The target surface that the binder covers is a long helical stretch, rich in leucine and alanine and dotted with polar and charged side chains. It belongs to a DASH complex subunit Hsk3 like-domain-containing protein from Agaricomycetes incertae sedis.

Target sequence, possibly one domain of the protein: MQAQPTNATQAKDRHYMQLSHSLGRLSNAIGRTAGLCELLKVDLDSMRTLAASHAAQFMTVATELNPDPEPDEAEE

The starting design is an 89-residue minibinder that meets it with two helices: SLEKLEKFIERLEEDNEELIEIQEEFQRLEEEGEENLRRYLSGEISPEEYLEKILEFIREIAQISIDLRELVKEILENTEKDIKEIAED

Predicted starting complex, target first:
């Protein structure tokens, strides 16, 4: 089966237009990925801070429930 | 070729959807932490319940951080592979 000779030039032009559209899609997708990575980096930094804060709260609450086992803790 | 470029684009779009899901989970965890603190301060949950919520929250942070690291590694490996395939065409 031979190529369609009259369509060969139009097939090349259509390929270039499809390539141009695909490169635009690629640029957009990469830009979205870069933006999401920046947001996630900020979110990770925030989560490190939140984890430290919750660990401090954990120790505070745990101490109130089970005070330092000094002898004076039983004095109430 | 154009087919390899289109497959690369589709994979990037899928990766972006997974990144969005992780971002949404970060937001959900932040809201959960704020709600648990509020409930503790109002007396809605006991100190013991709040301690359990804190431990669960920290574990979820660790898990989502691991999931994000693995996703980023996968994205980078697949992107490098896809770019090499496109360049060879």
């Amino acid at each position: 089966m031979q190529a369609q000779p009259t369509n060969a030039t139009q097939a090349k032009d259509r390929h270039y237009m499809q390539l141009s559209h695909s490169l635009g899609r690629l640029s957009n997708a990469i830009g979205r990925t870069a933006g999401l990575c920046e947001l996630l980096k900020v979110d990770l930094d925030s989560m490190r801070t939140l984890a430290a804060s919750h660990a401090a709260q954990f120790m505070t609450v745990a101490t109130e429930l089970n005070p330092d086992p000094e002898p004076d803790e039983a004095e109430e | 070729s154009l087919e390899k470029l289109e497959k690369f684009i589709e994979r990037l779009e899928e990766d972006n959807e997974e990144l969005i899901e992780i971002q949404e989970e970060f937001q959900r965890l932040e809201e959960e932490g704020e709600e648990n603190l509020r409930r503790y301060l109002s007396g809605e949950i006991s100190p013991e319940e709040y301690l359990e919520k804190i431990l669960e929250f920290i574990r979820e942070i660790a898990q989502i951080s691991i999931d994000l690291r693995e996703l980023v590694k996968e994205i980078l490996e697949n992107t490098e592979k896809d770019i090499k395939e496109i360049a060879e065409d």

However plausible they seem, all structures and binding effects here are computed rather than measured. Each design is made from, and compared with, the best so far, called the template. Residues belong to the binder unless marked as the target's.

## Design 1

Q: What do Asn16Tyr and Ile22Val do in the first helix?

A: Predicted affinity holds about level, and the template stays. Tyr16 still lies against target Arg32 and Leu36 but lacks asparagine's hydrogen bonds to target Thr33 and the backbone of target Ala29. Val22 loses a faint contact with target Leu40. New packing elsewhere may compensate.

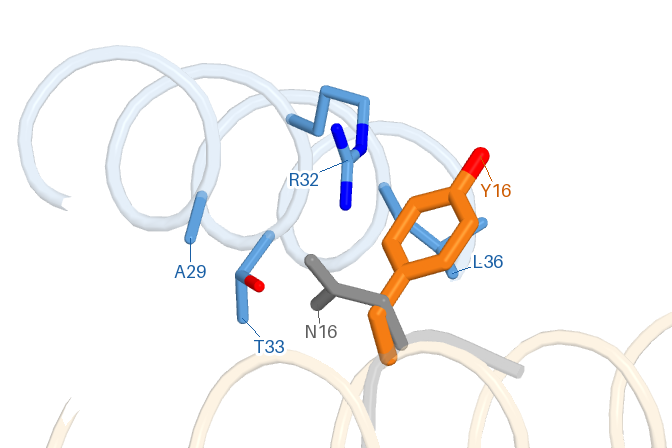
Asn16Tyr is shown with the old side chain gray, the new one orange, and target Ala29, Arg32, Thr33 and Leu36 blue. In every panel, a dashed line is a polar contact in that particular model; the text counts only contacts that most of the models share.

## Design 2

Q: How do Leu2Glu, Glu17Ser, Glu30Ala and Glu48Lys fare together?

A: They underperform in silico, and the binder cannot be placed reliably. In the template, Leu2 rests on target Gln18 and Leu19, and Glu17 forms a salt bridge with target Arg32. Losing either could matter, but no change is isolated.

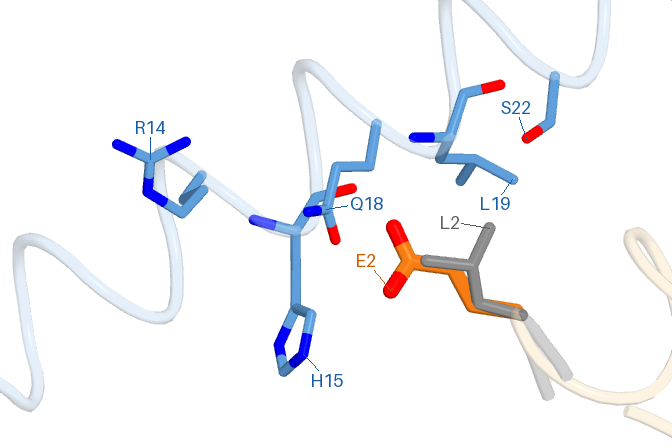
Leu2Glu is overlaid on the template's pose near target His15, Gln18 and Leu19.

## Design 3

Q: What follows from Glu30Arg, a charge reversal in the first helix?

A: Predicted binding is essentially unchanged, so glutamate stays. Both side chains lean on target Leu50, suggesting that this contact uses their carbon stems rather than their charged tips.

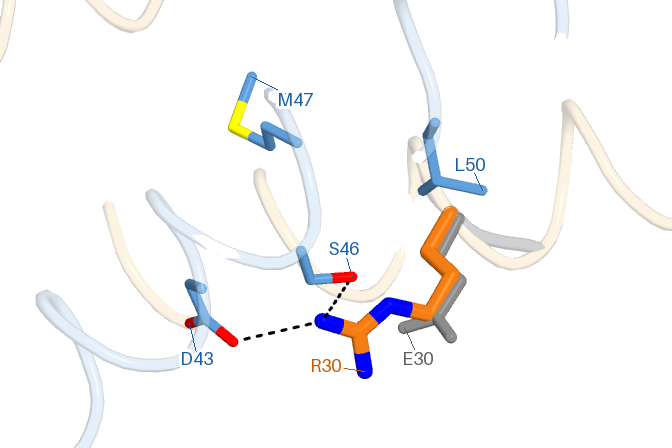
Glu30Arg appears with target Asp43, Met47 and Leu50.

## Design 4

Q: What about Ile9Leu and Tyr50Phe, one in each helix?

A: The pair is predicted to bind worse, with no trustworthy arrangement on the target. Ile9 originally fits against target Ser22, Arg25 and Leu26, and Tyr50 against target Gln57 and Val61. Altered branching or the missing hydroxyl could be responsible.

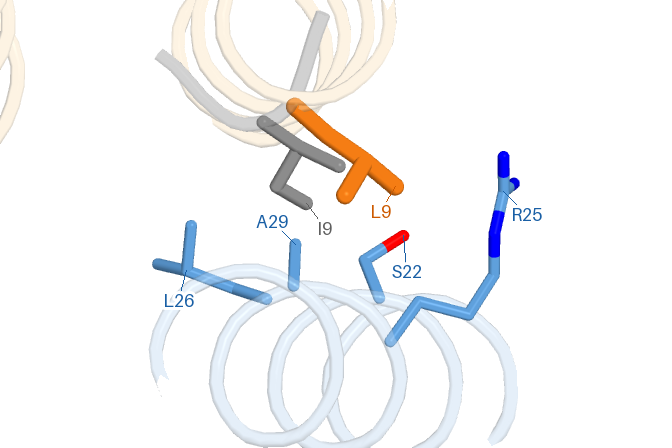
Ile9Leu is drawn with target Ser22, Arg25 and Leu26.

## Design 5

Q: How does Leu19Gln perform with Pro47Val?

A: Predicted affinity falls, and the binder's placement becomes uncertain. Leu19 normally meets target Leu36 and Leu40, a greasy patch that probably suits polar glutamine poorly. Replacing Pro47, beside target Leu65, may also contribute.

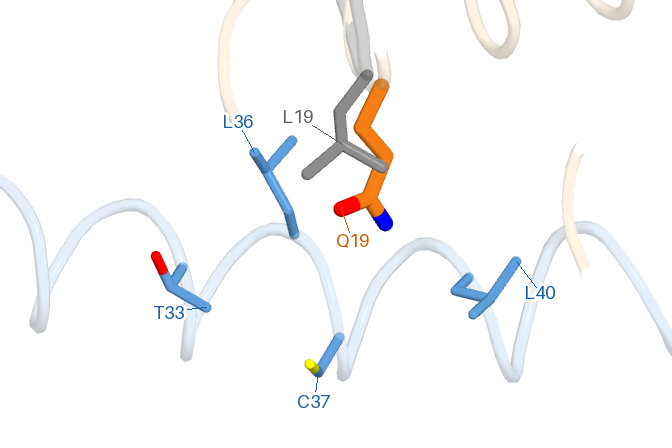
Leu19Gln is shown near target Leu36 and Leu40.

## Design 6

Q: What happens with Leu2Ile and Tyr50Gln?

A: This design outperforms the template in silico and replaces it. Ile2 keeps target Gln18 and Leu19 and adds target His15, while Gln50 only grazes target Gln57. Leu5 also reaches target Leu26, and Glu30 target Met47. The added packing may outweigh the lost ring, though neither change can be credited alone.

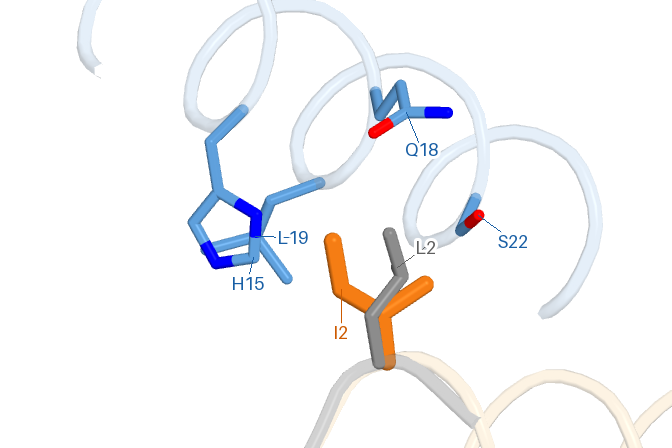
Leu2Ile appears beside target His15, Gln18 and Leu19.

## Design 7

Q: Does Glu6Arg, early in the first helix, make a difference?

A: It is expected to hurt. Glutamate brushes target Ser22, whereas arginine finds no lasting partner. Despite gains farther along, Ile2 loses target Gln18 and Leu5 loses target Ser22 and Leu23, so this end may loosen.

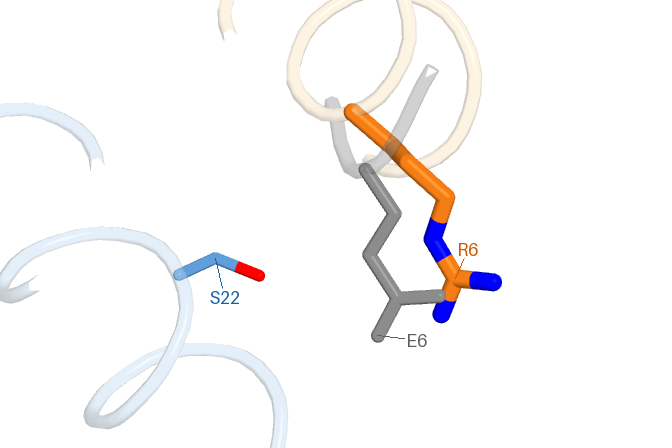
Glu6Arg is drawn with target Ser22.

## Design 8

Q: Where do Asn16Ile and Ile54Val leave the design?

A: It underperforms in silico. Ile16 packs against the target but cannot make asparagine's hydrogen bonds, and the shorter Val54 keeps target His54 and Phe58 but loses target Gln57. Since Design 1 tolerates losing the same hydrogen bonds, their absence alone is an unlikely explanation.

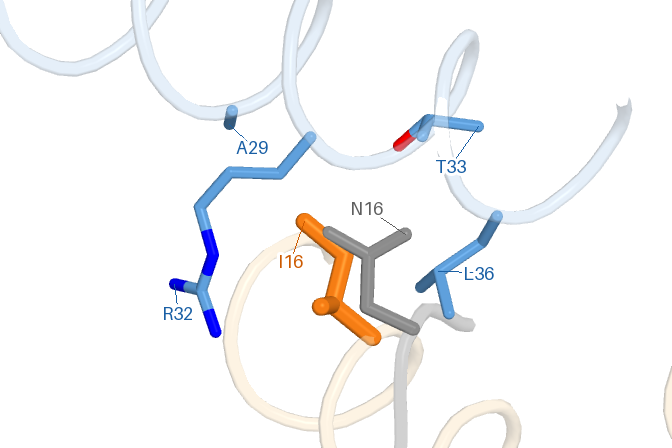
Asn16Ile is shown among target Ala29, Arg32, Thr33 and Leu36.

## Design 9

Q: What is the effect of Leu12Lys in the first helix?

A: Predicted affinity falls. Leucine sits against target Ala29, while lysine merely skims it and target Thr33, and Leu5 loses target Leu26. A charge probably fits this largely nonpolar spot badly.

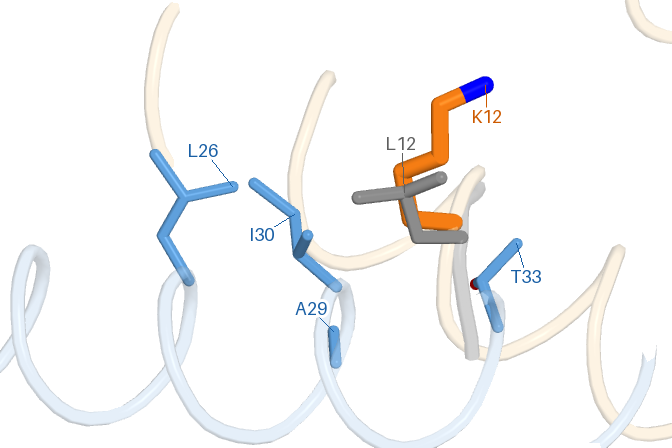
Leu12Lys appears with target Leu26, Ala29, Ile30 and Thr33.

## Design 10

Q: How do Asn16Trp, Gln23His, Gly33Leu and Glu48Tyr combine?

A: The result is predicted to bind far worse, and no dependable complex emerges. Tryptophan may crowd the site at target Ala29 and Thr33, as may leucine where Gly33 approaches target His54. The individual effects cannot be separated.

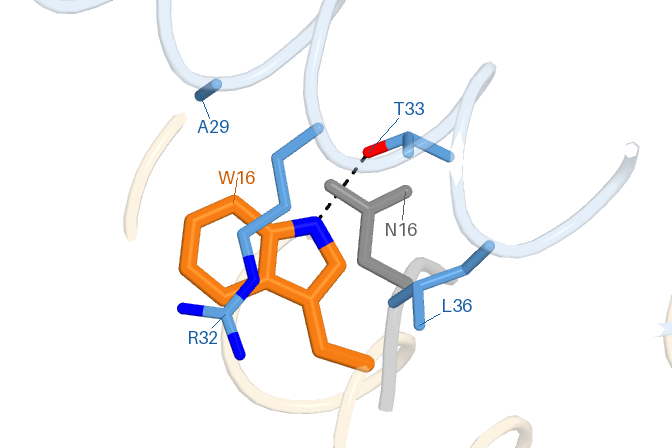
Asn16Trp is drawn with target Ala29, Arg32, Thr33 and Leu36.

## Design 11

Q: What does Ile20Met do midway along the first helix?

A: Predicted affinity rises, and Met20 joins the template. Both residues contact target Leu36, but Glu6 now hydrogen-bonds to target Ser22, Glu17 pairs with target Arg32, and Gln23 hydrogen-bonds to target Asp43, while Leu5 loses its packing. Flexible, unbranched methionine may let the helix settle differently.

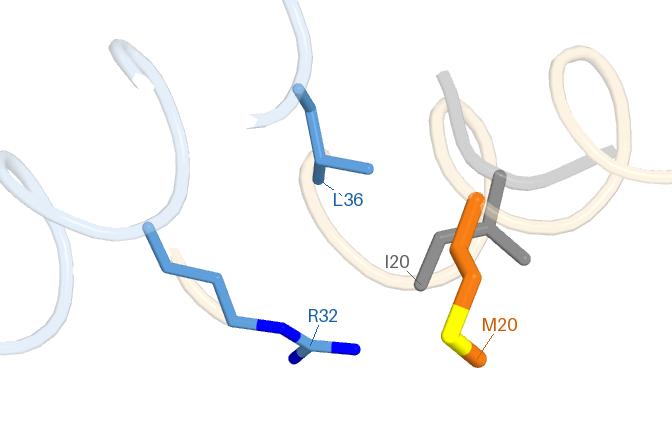
Ile20Met is shown beside target Arg32 and Leu36.

## Design 12

Q: How does Glu34Ile, later in that helix, compare?

A: It is predicted to bind better and is carried forward. Old and new side chains alike make only glancing contact with target Leu50, so the contacts do not explain the gain.

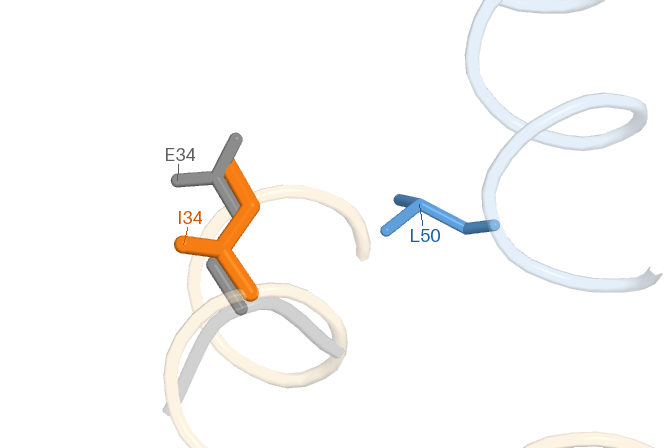
Glu34Ile appears near target Leu50.

## Design 13

Q: What comes of Ile58Phe in the second helix?

A: It roughly ties in silico and is not kept. The ring extends contact from target Ala51 to target His54 and Ala55, and Asn36 gains a hydrogen bond to target His54, but Leu51 loses target Val61. Broader contact need not raise predicted affinity.

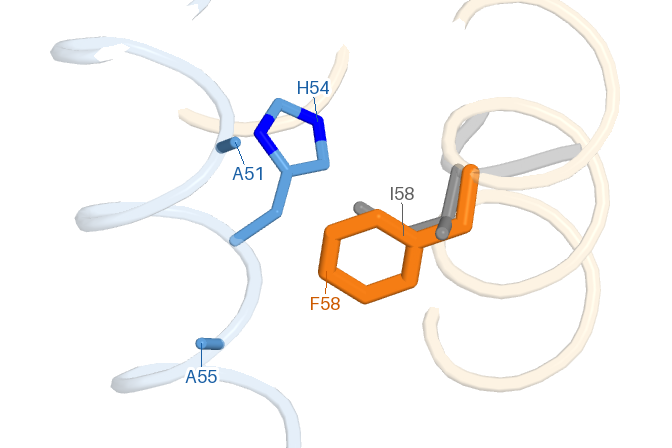
Ile58Phe is drawn with target Ala51, His54 and Ala55.

## Design 14

Q: And Ile54Met, one helical turn away?

A: This change is expected to hurt. Methionine retains target His54, Gln57 and Phe58, but the template's hydrogen bond from Gln50 to target Gln57 disappears. With valine also appearing in a losing design, isoleucine's particular shape may matter here.

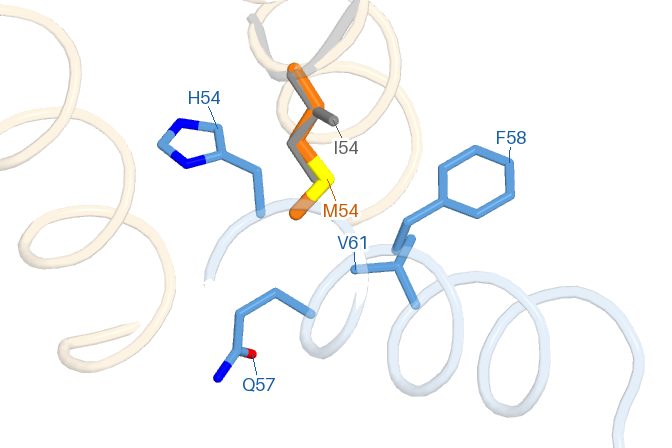
Ile54Met is shown with target His54, Gln57 and Phe58.

## Design 15

Q: How does the design respond to Glu13Ile in the first helix?

A: Predicted affinity falls sharply. Glu13 forms a salt bridge with target Arg25, which uncharged isoleucine hardly reaches. The bridge from Glu17 to target Arg32 and the hydrogen bond from Gln50 to target Gln57 also vanish, suggesting that Glu13 helps align the wider interface.

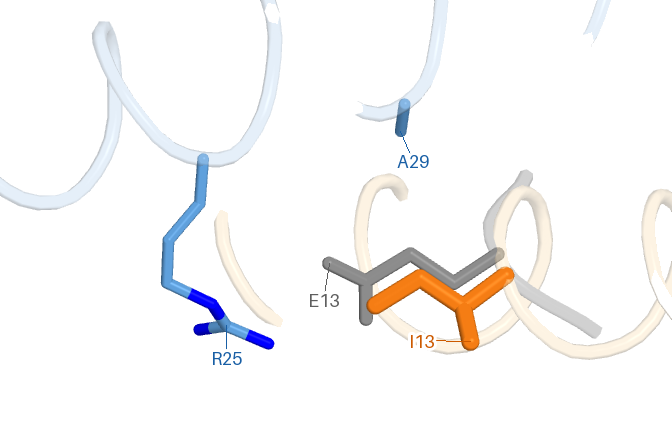
Glu13Ile appears beside target Arg25 and Ala29.

## Design 16

Q: What do Ile9Thr, Gln23His, Leu41Glu and Ile58Phe do together?

A: They outperform the template in silico, and all are kept. Glu41 hydrogen-bonds to target Gln57, which leucine only brushes. Thr9 keeps target Arg25 and Leu26 but loses target Ser22. His23 preserves packing with target Leu39 and the hydrogen bond to target Asp43, giving up target Leu40 as Leu19 picks it up. Phe58 again spans target Ala51, His54 and Ala55. Because it is neutral alone, the gain probably needs at least one of the other changes.

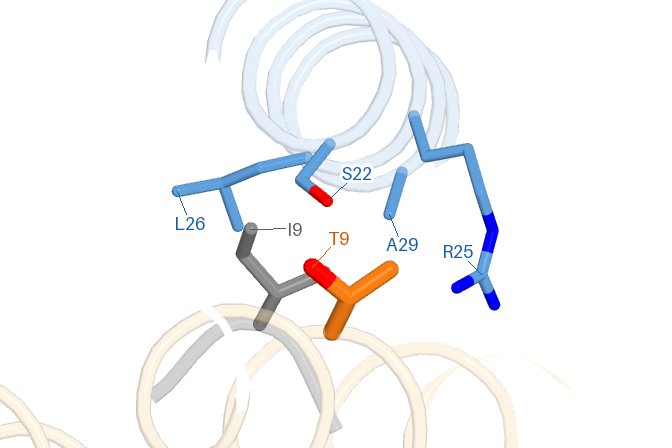
Ile9Thr is drawn with target Ser22, Arg25 and Leu26.

## What the target wants

Design 16 is the best overall and is predicted to bind far better than the start. It carries Leu2Ile, Ile9Thr, Ile20Met, Gln23His, Glu34Ile, Leu41Glu, Tyr50Gln and Ile58Phe.

Its sequence: SIEKLEKFTERLEEDNEELMEIHEEFQRLEEEGIENLRRYESGEISPEEQLEKILEFFREIAQISIDLRELVKEILENTEKDIKEIAED

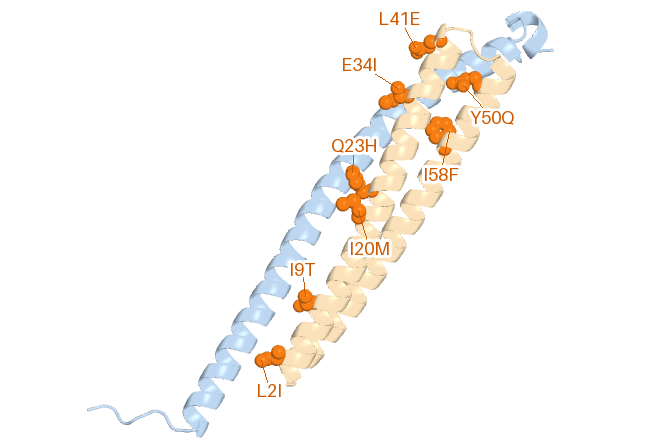
The final complex shows the target pale blue, the binder pale orange, and side chains that differ from the start as orange spheres.

The predictions favor a nonpolar stripe along both binder helices: Leu12 against target Ala29 and Ile30, Leu19 and Met20 against target Leu36, Phe26 against target Leu40 and Met47, and Ile54 and Phe57 around target His54. They also favor isoleucine over glutamate at position 34, for unclear reasons.

Beside that stripe, they favor matched polar partners, most clearly acidic Glu13 opposite target Arg25. The best design also pairs Glu17 with target Arg32 and offers hydrogen bonds from Asn16 to target Thr33, His23 to target Asp43, and Glu41 and Gln50 to target Gln57.

They argue against removing the acid at position 13, or placing arginine at 6, lysine at 12 or methionine at 54. Glutamine at 19 and tryptophan at 16 are also suspect, though each appears only alongside other changes.